Mutating a nanobody against DnaC

The target was the DNA replication protein DnaC from Betaproteobacteria: MMNNLTIEKLMQLKMPGMAAEFERQLATPSASDVPFEHRIRSLVDHELTLRDNRRLQLLLRKAALPQNASLENVDYRTVRGLDKSLFLSLGTLDWIRHHNNLVITGPTGTGKSWLACALAQQACREGLACHFIRVPDLIESFVVARGTASFVNRIRLLGKYDLLILDDWGIDSFNKRAQSDLLELIEHRFESSSVLITSQIPMTSWHATFDNKTVADALMDRIVHSSYQIQLSGESMRKSKAPGGKRSKREEKD

The starting nanobody, numbered sequentially along its chain, was: QVQLVESGGGLVQPGGSLRLSCAASGFTFSKEAMNWVRQPPGKGLEWVSGINWRGSYKTYADSVEGRFTIIRDNDKKMVYLQMTSLKTEDTAVYYCARYAFKRNKIEFEHEGQGTQVTVSS

Co-folded model of the target and the binder:
């Protein structure tokens, strides 16, 4: 039939979105009630949507996000120290475009990695390249890269992401090689891209994860420079029962 | 030189509608997120709404969600706030602002004089 030839030509032109929408319109008797101009617009819009979805899927595959999290599904009702105004503002991703950093700290189960994944998913939707890696896995990848003479290429690859999420910072102490490799990575990305770091350990405790204080100072200076900080808590369900109701100032008053 | 010029305020009755406008110049408008903030009488600045650089992500304070709509036009370098179902609590001077990062804090950059919205019977 002539419609099959048109569909084949659309596929030959690499327009599968137009082909699919054309096929849908042919299968829908009421489609002819829509003005021709609108039907053509629907073909073009469907192709553009398909191409945007393909690009998004590529960015999401490269991001390697361990969780399917979205900004629309953030839980603001649970009291966990998450400032809603701050986090909504971070969702505009201006901080990534300005090469600022974000540090999220808090105990296990407060949703640090989930929030990081939600921001990265939004960044991918906006066309930004993201990558998620657990810090222990990152360090192991540096060991492998040095063993195969590919460390410079590894740093260069990680330098291409607009957002690099380093999850579980400080879960293990860093040996001397890991400290140097992390500094090389952070220096390579400094002021040209953004990092998001999650940690169970407060930033005041991060120096203890290094045995070289000069490297620790250099890393901390570069990470904290132009960084936002979110400190989550796991105590939120108990706060309404605390005497006085003032959580952060309670001991100072006592 | 950065300029943000707010307009469209006025006196309305509760339940009424207004559309605020902000004309931007002196920076690359299409690369910046934009926000509306307001200052109620005798109070500090309060964030109202934000929109990312291409208008694909919009956010609202709880107090205005469902009643206000933020819109941007990058070709005209304009941001708008469509306000409906206005309440007396919405009485404030409204500013448009860029989102600014300074010393690990959110600070809004507003350069204009703002536009007065008064909601009263």
């Amino acid at each position: 039939m002539m419609n099959n030839l048109t569909i084949e030509k659309l596929m030959q032109l690499k327009m599968p979105g137009m082909a699919a929408e054309f096929e849908r319109q042919l299968a829908t008797p009421s489609a002819s009630d829509v003005p021709f101009e609108h039907r053509i617009r629907s073909l073009v819009d469907h192709e553009l949507t398909l191409r945007d979805n393909r690009r998004l899927q590529l960015l999401l595959r490269k991001a390697a996000l361990p969780q399917n999290a979205s900004l629309e599904n953030v839980d603001y009702r649970t009291v966990r120290g998450l400032d809603k105004s701050l986090f909504l503002s971070l969702g505009t991703l201006d901080w990534i475009r300005h090469h600022n950093n974000l540090v999220i700290t808090g105990p296990t189960g407060t949703g640090k990695s989930w929030l990081a994944c939600a921001l990265a998913q939004q960044a991918c939707r906006e066309g930004l390249a993201c990558h998620f890696i657990r810090v222990p896995d990152l360090i192991e990848s540096f060991v492998v890269a040095r063993g195969t003479a590919s460390f410079v290429n590894r740093i260069r690859l990680l330098g291409k992401y607009d957002l690099l999420i380093l999850d579980d910072w400080g879960i293990d102490s860093f040996n001397k090689r890991a400290q140097s490799d992390l500094l090389e990575l952070i220096e390579h990305r400094f002021e040209s891209s953004s990092v998001l770091i999650t940690s169970q350990i407060p930033m005041t405790s991060w120096h203890a994860t290094f045995d070289n204080k000069t490297v620790a100072d250099a890393l901390m200076d570069r990470i904290v420079h132009s960084s936002y900080q979110i400190q989550l808590s796991g105590e939120s369900m108990r706060k309404s029962k605390a005497p006085g109701g003032k959580r952060s100032k309670r001991e100072e008053k006592d | 030189q950065v300029q943000l010029v707010e307009s469209g305020g006025g006196l309305v009755q509760p339940g009424g509608s207004l559309r605020l406008s902000c004309a931007a110049s002196g920076f690359t408008f299409s690369k910046e997120a934009m926000n509306w903030v307001r200052q109620p009488p005798g109070k500090g600045l309060e964030w109202v709404s934000g929109i990312n650089w291409r208008g694909s992500y919009k956010t609202y304070a709880d107090s205005v969600e469902g009643r206000f709509t933020i819109i941007r036009d990058n070709d005209k370098k304009m941001v708008y706030l469509q306000m409906t179902s206005l309440k007396t609590e919405d009485t404030a001077v409204y500013y448009c602002a860029r989102y600014a990062f300074k010393r690990n804090k959110i600070e809004f950059e507003h350069e204009g004089q703002g536009t007065q919205v008064t909601v009263s019977s």

Nothing here was measured; every structure and every effect on binding was computed.

Round 1. Per the model, A33T probably lowered affinity for the target. The binder's A33 had rested against the target's D94 and made a backbone hydrogen bond to it. With threonine there, the nanobody could not be placed reliably, so there were no new contacts to inspect. A branched side chain may have been too bulky for the spot. The starting design remained the running best.

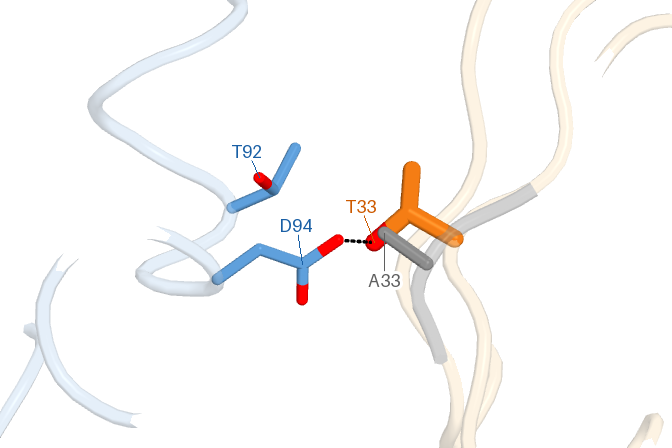
A33T, with the old side chain in gray, the new one in orange, and target residues T92 and D94 in blue. Throughout, dashed lines are the polar contacts of just the one model drawn; the text goes by what most predictions agree on, which may be fewer bonds.

Round 2. The mutation was K105Q, and the binder's predicted hold on the target became tighter. The lysine had only grazed the target's Y228, and the glutamine found no lasting partner. The swap removed a positive charge from the edge of the interface, but the contacts did not explain the gain. K105Q was carried forward.

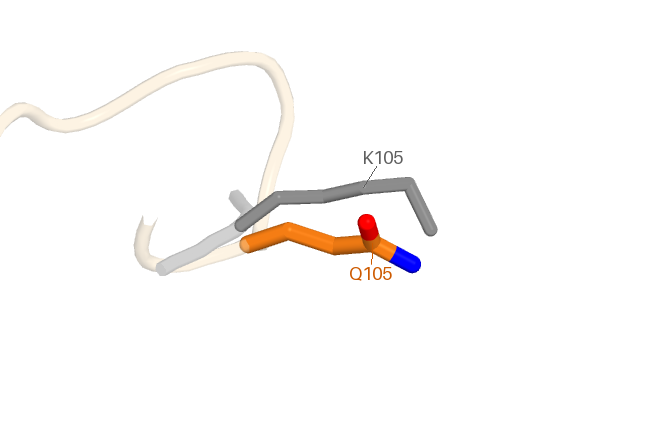
K105Q, with no target residue near enough to be drawn.

Round 3. In the N52T variant, predicted recognition of the target improved over the running best. Like the asparagine, the threonine lay against the target's T92 and hydrogen-bonded to E126, but it also packed against E126. Nearby, the binder's K31 gained packing and a backbone hydrogen bond with target R97, and its W53 gained a backbone hydrogen bond to E126. In exchange, binder E32 and R54 lost hydrogen bonds to target H98 and the R125 backbone, respectively, and binder A33 eased off target D94. Threonine offers a hydroxyl and a methyl group on a short branch, which may have seated this loop better around E126. N52T was kept.

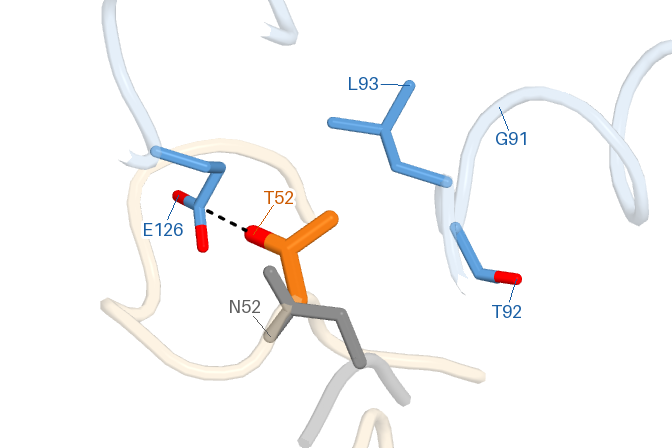
N52T, shown with target residues G91, T92, L93 and E126.

Round 4. Predicted binding after E32R was, tentatively, improved. The glutamate had put a negative charge near the target's equally negative D94. The arginine only brushed target D94 and H98, while the binder's A33 and I106 picked up packing on target T92 and L90, respectively. With so little direct contact, the likely benefit was the trade of repulsion for a complementary charge. E32R joined K105Q and N52T in the running best.

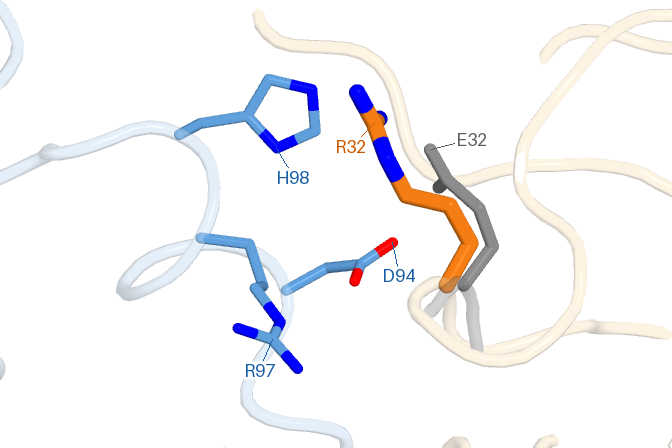
E32R, shown with target residues D94, R97 and H98.

Round 5. According to the model, F101L probably reduced affinity. The phenylalanine ring had spanned the target's N100, S226 and Y228, whereas leucine reached only Y228. Giving up N100 and S226 with no new interaction in return was a plausible cause, and the mutation was dropped.

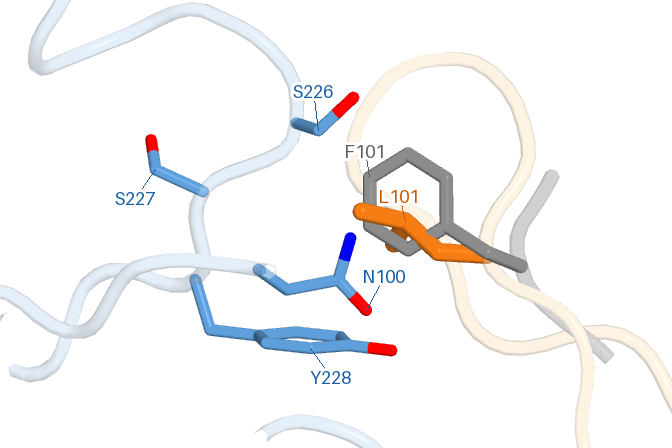
F101L, shown with target residues N100, S226, S227 and Y228.

Round 6. With Y99L, the modelled hold on the target was neither clearly tighter nor looser. The tyrosine had lain against target D94, W95 and H98 and hydrogen-bonded to N100 and Y228; leucine met S89 instead. The binder's F101 shifted from target N100 and S226 onto D94 and W95, its Q105 gained a backbone hydrogen bond to Y228, and its I106 lost contact with target L86. The neighbours seemed to make up for the missing ring. The running best kept Y99.

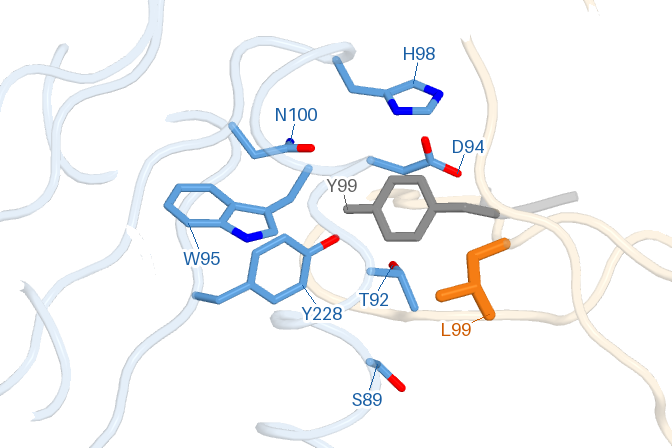
Y99L, shown with target residues including S89, D94, W95, H98, N100 and Y228.

Round 7. In the S56N variant, computed recognition was about equal to that of the running best. The serine had hydrogen-bonded to the target's Q122 and E126. Asparagine preserved the bonds to E126, including one from the binder's backbone, and swapped Q122 for the backbone of target R125. It looked like an even trade between small polar residues, and S56 stayed.

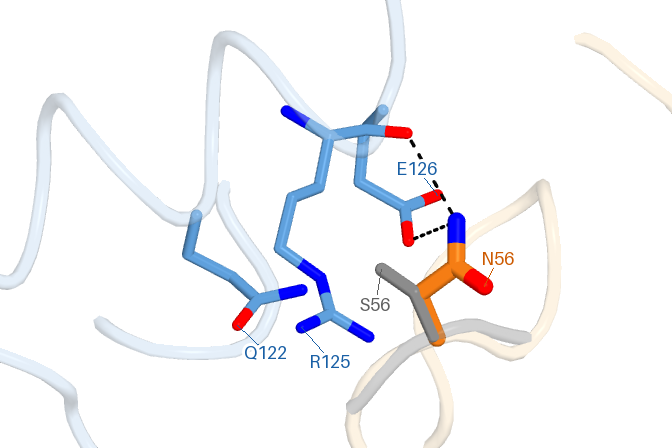
S56N, shown with target residues Q122, R125 and E126.

Round 8. Binding after S56Y was tentatively predicted to be unchanged. Tyrosine gave up the serine's side-chain hydrogen bonds to target Q122 and E126, retained the backbone bond to E126, and leaned on target R125 and E126. The position evidently had room for a ring, and the new packing may have offset the lost polar contacts. The mutation was not carried forward.

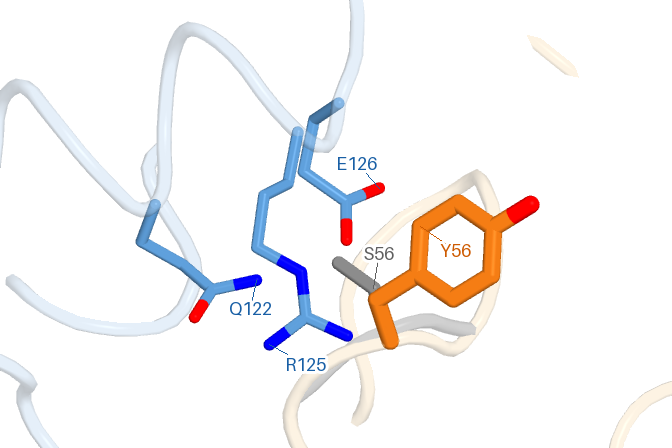
S56Y, shown with target residues Q122, R125 and E126.

Round 9. Per the model, R32I probably lowered affinity. Arginine had lightly touched the target's D94 and H98; isoleucine skimmed only D94, and the binder's K31 stopped packing on target R97. Since arginine was favored over both an acidic and a neutral residue, a positive charge near D94 may have helped beyond simply ending the repulsion. R32 was retained.

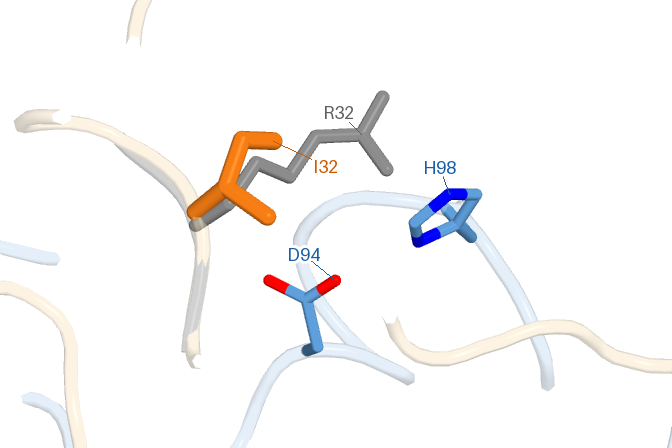
R32I, shown with target residues D94 and H98.

Round 10. The mutation was R54W, and the predicted hold on the target became far looser. Despite sitting near a like charge, the target's R55, the binder's arginine had packed against target E126 and made hydrogen bonds involving both residues' backbones. The tryptophan variant yielded no trustworthy model of the complex. Perhaps a broad, rigid ring could not fit where a flexible, polar chain had. The running best kept R54.

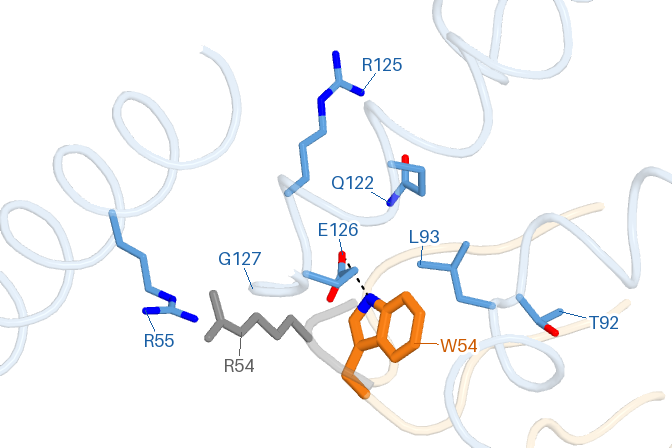
R54W, shown with target residues including R55, R125, E126 and G127.

Round 11. In the A33Y variant, modelled recognition was far poorer than in the running best. Alanine had nestled against target T92 and D94, with a backbone hydrogen bond to D94; tyrosine retained only T92. The binder's K31 lost its backbone bond to target R97, and its W47 and T52 came away from target L88 and T92, respectively. New contacts from binder Y99 to target T92 and from binder F101 to target S89 did not compensate. Together with A33T, this suggested a space too tight for larger side chains. A33 stayed.

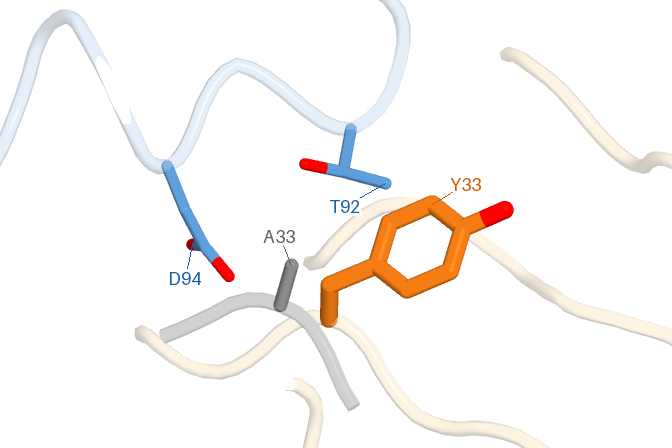
A33Y, shown with target residues T92 and D94.

Round 12. Computed binding after Y99F appeared unchanged. Lacking the hydroxyl, the ring made no hydrogen bonds to target N100 and Y228, and it moved from D94, W95 and H98 to S89 and T92. The binder's I106 also lost its contact with target L90. As with leucine, a hydrophobic side chain seemed to find another resting place of similar value. The mutation was not adopted.

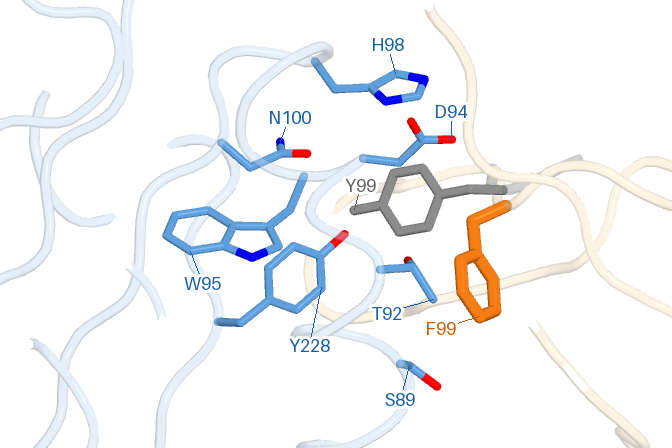
Y99F, shown with target residues S89, T92, D94, W95, H98, N100 and Y228.

Round 13. The model indicated that W53N probably lowered affinity by a large margin. The tryptophan had covered the target's L93, R97, E126 and L128 and hydrogen-bonded to the backbone of E126. Asparagine kept only the bond from its own backbone to E126, and the binder's K31 no longer packed on R97. A small amide presumably could not replace a large ring spread over two leucines and the carbon stems of charged residues. W53 remained.

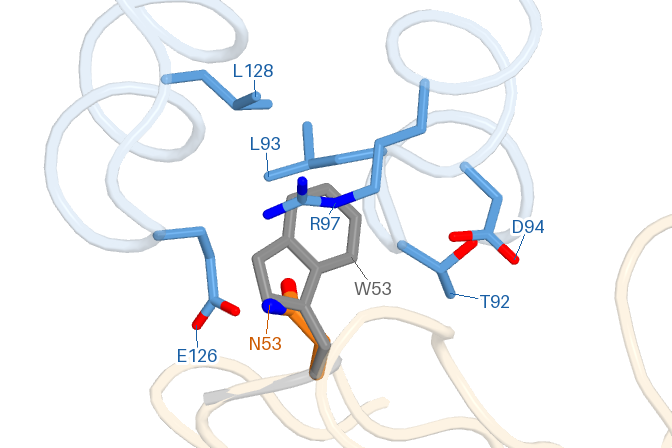
W53N, shown with target residues including L93, R97, E126 and L128.

Round 14. With G50N, the binder's predicted hold stayed about the same. Glycine had scarcely reached the target's T92, while asparagine packed against it. The binder's Y99 slid from target D94, W95 and H98 to S89 and T92, and its F101 picked up D94. Filling the gap apparently rearranged contacts without a net benefit, so the running best kept G50.

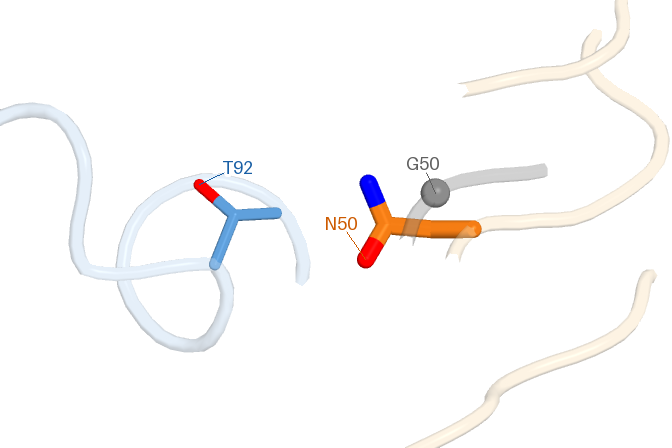
G50N, shown with target residue T92.

Round 15. In the F101S variant, predicted recognition roughly matched that of the running best. Serine lost the ring's packing on target N100, S226 and Y228 but formed a hydrogen bond to N100. Size alone therefore could not explain the earlier leucine result. One reading was that phenylalanine and serine each engaged N100 in their own way, while leucine did not. F101 stayed.

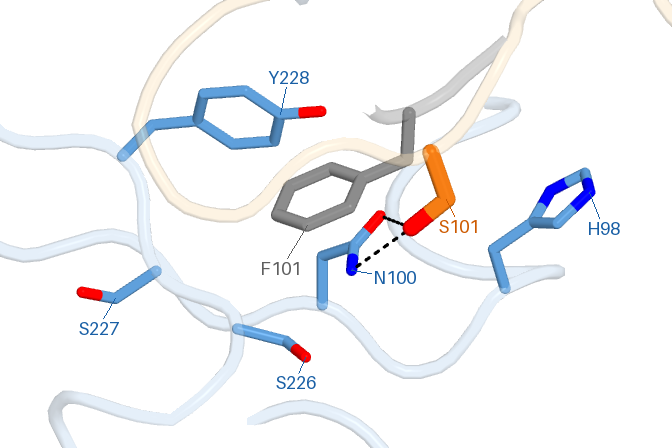
F101S, shown with target residues H98, N100, S226, S227 and Y228.

Round 16. Modelled binding after G55R was, tentatively, unchanged. Glycine and arginine both made only glancing contact with the target's E126. The opposite charges formed no salt bridge, which may be why the added charge brought nothing. The mutation was left out.

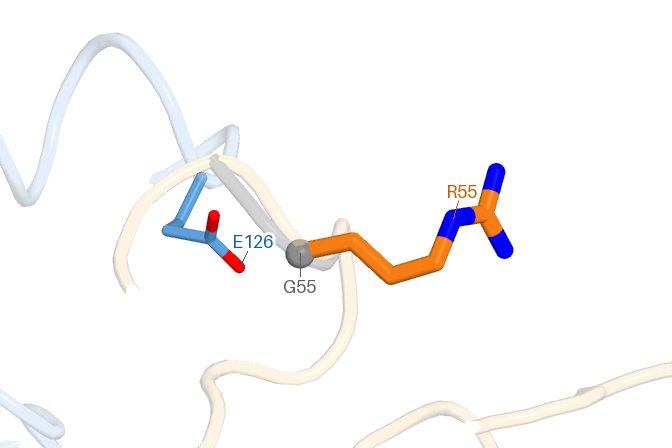
G55R, shown with target residue E126.

The best design overall was E32R+N52T+K105Q, which had a confidently modelled interface and was predicted to bind far better than the starting nanobody. Its sequence was: QVQLVESGGGLVQPGGSLRLSCAASGFTFSKRAMNWVRQPPGKGLEWVSGITWRGSYKTYADSVEGRFTIIRDNDKKMVYLQMTSLKTEDTAVYYCARYAFKRNQIEFEHEGQGTQVTVSS

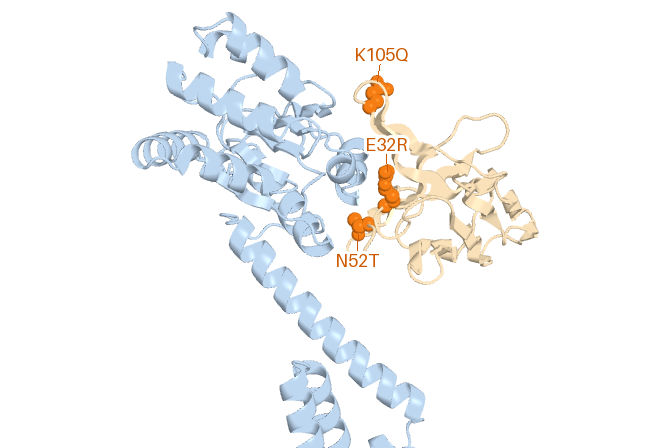
The whole final complex, with the target in pale blue, the binder in pale orange, and the side chains changed by E32R+N52T+K105Q as orange spheres.

Taken together, the predictions favored a binder whose loop at positions 52 to 56 closed around the target's E126. That meant threonine at 52 for packing and hydrogen bonding, a large aromatic at 53 to cover target L93, R97 and L128, and arginine at 54. Near the target's D94, they favored a small alanine at binder position 33 and a positive charge at 32. Glutamine was preferred to lysine at 105, for no clear structural reason. The binder's K31, W47, Y57, T59, N104 and I106 also lined the modelled interface, and its D62 formed a salt bridge with target K84, but none of these was varied.

The predictions tolerated, without gain, asparagine at binder position 50, arginine at 55, asparagine or tyrosine at 56, leucine or phenylalanine at 99, and serine at 101. They argued against glutamate or isoleucine at 32, threonine at 33 and leucine at 101, and most strongly against putting a bulky ring at 33 or 54 or replacing the tryptophan at 53 with a small polar side chain.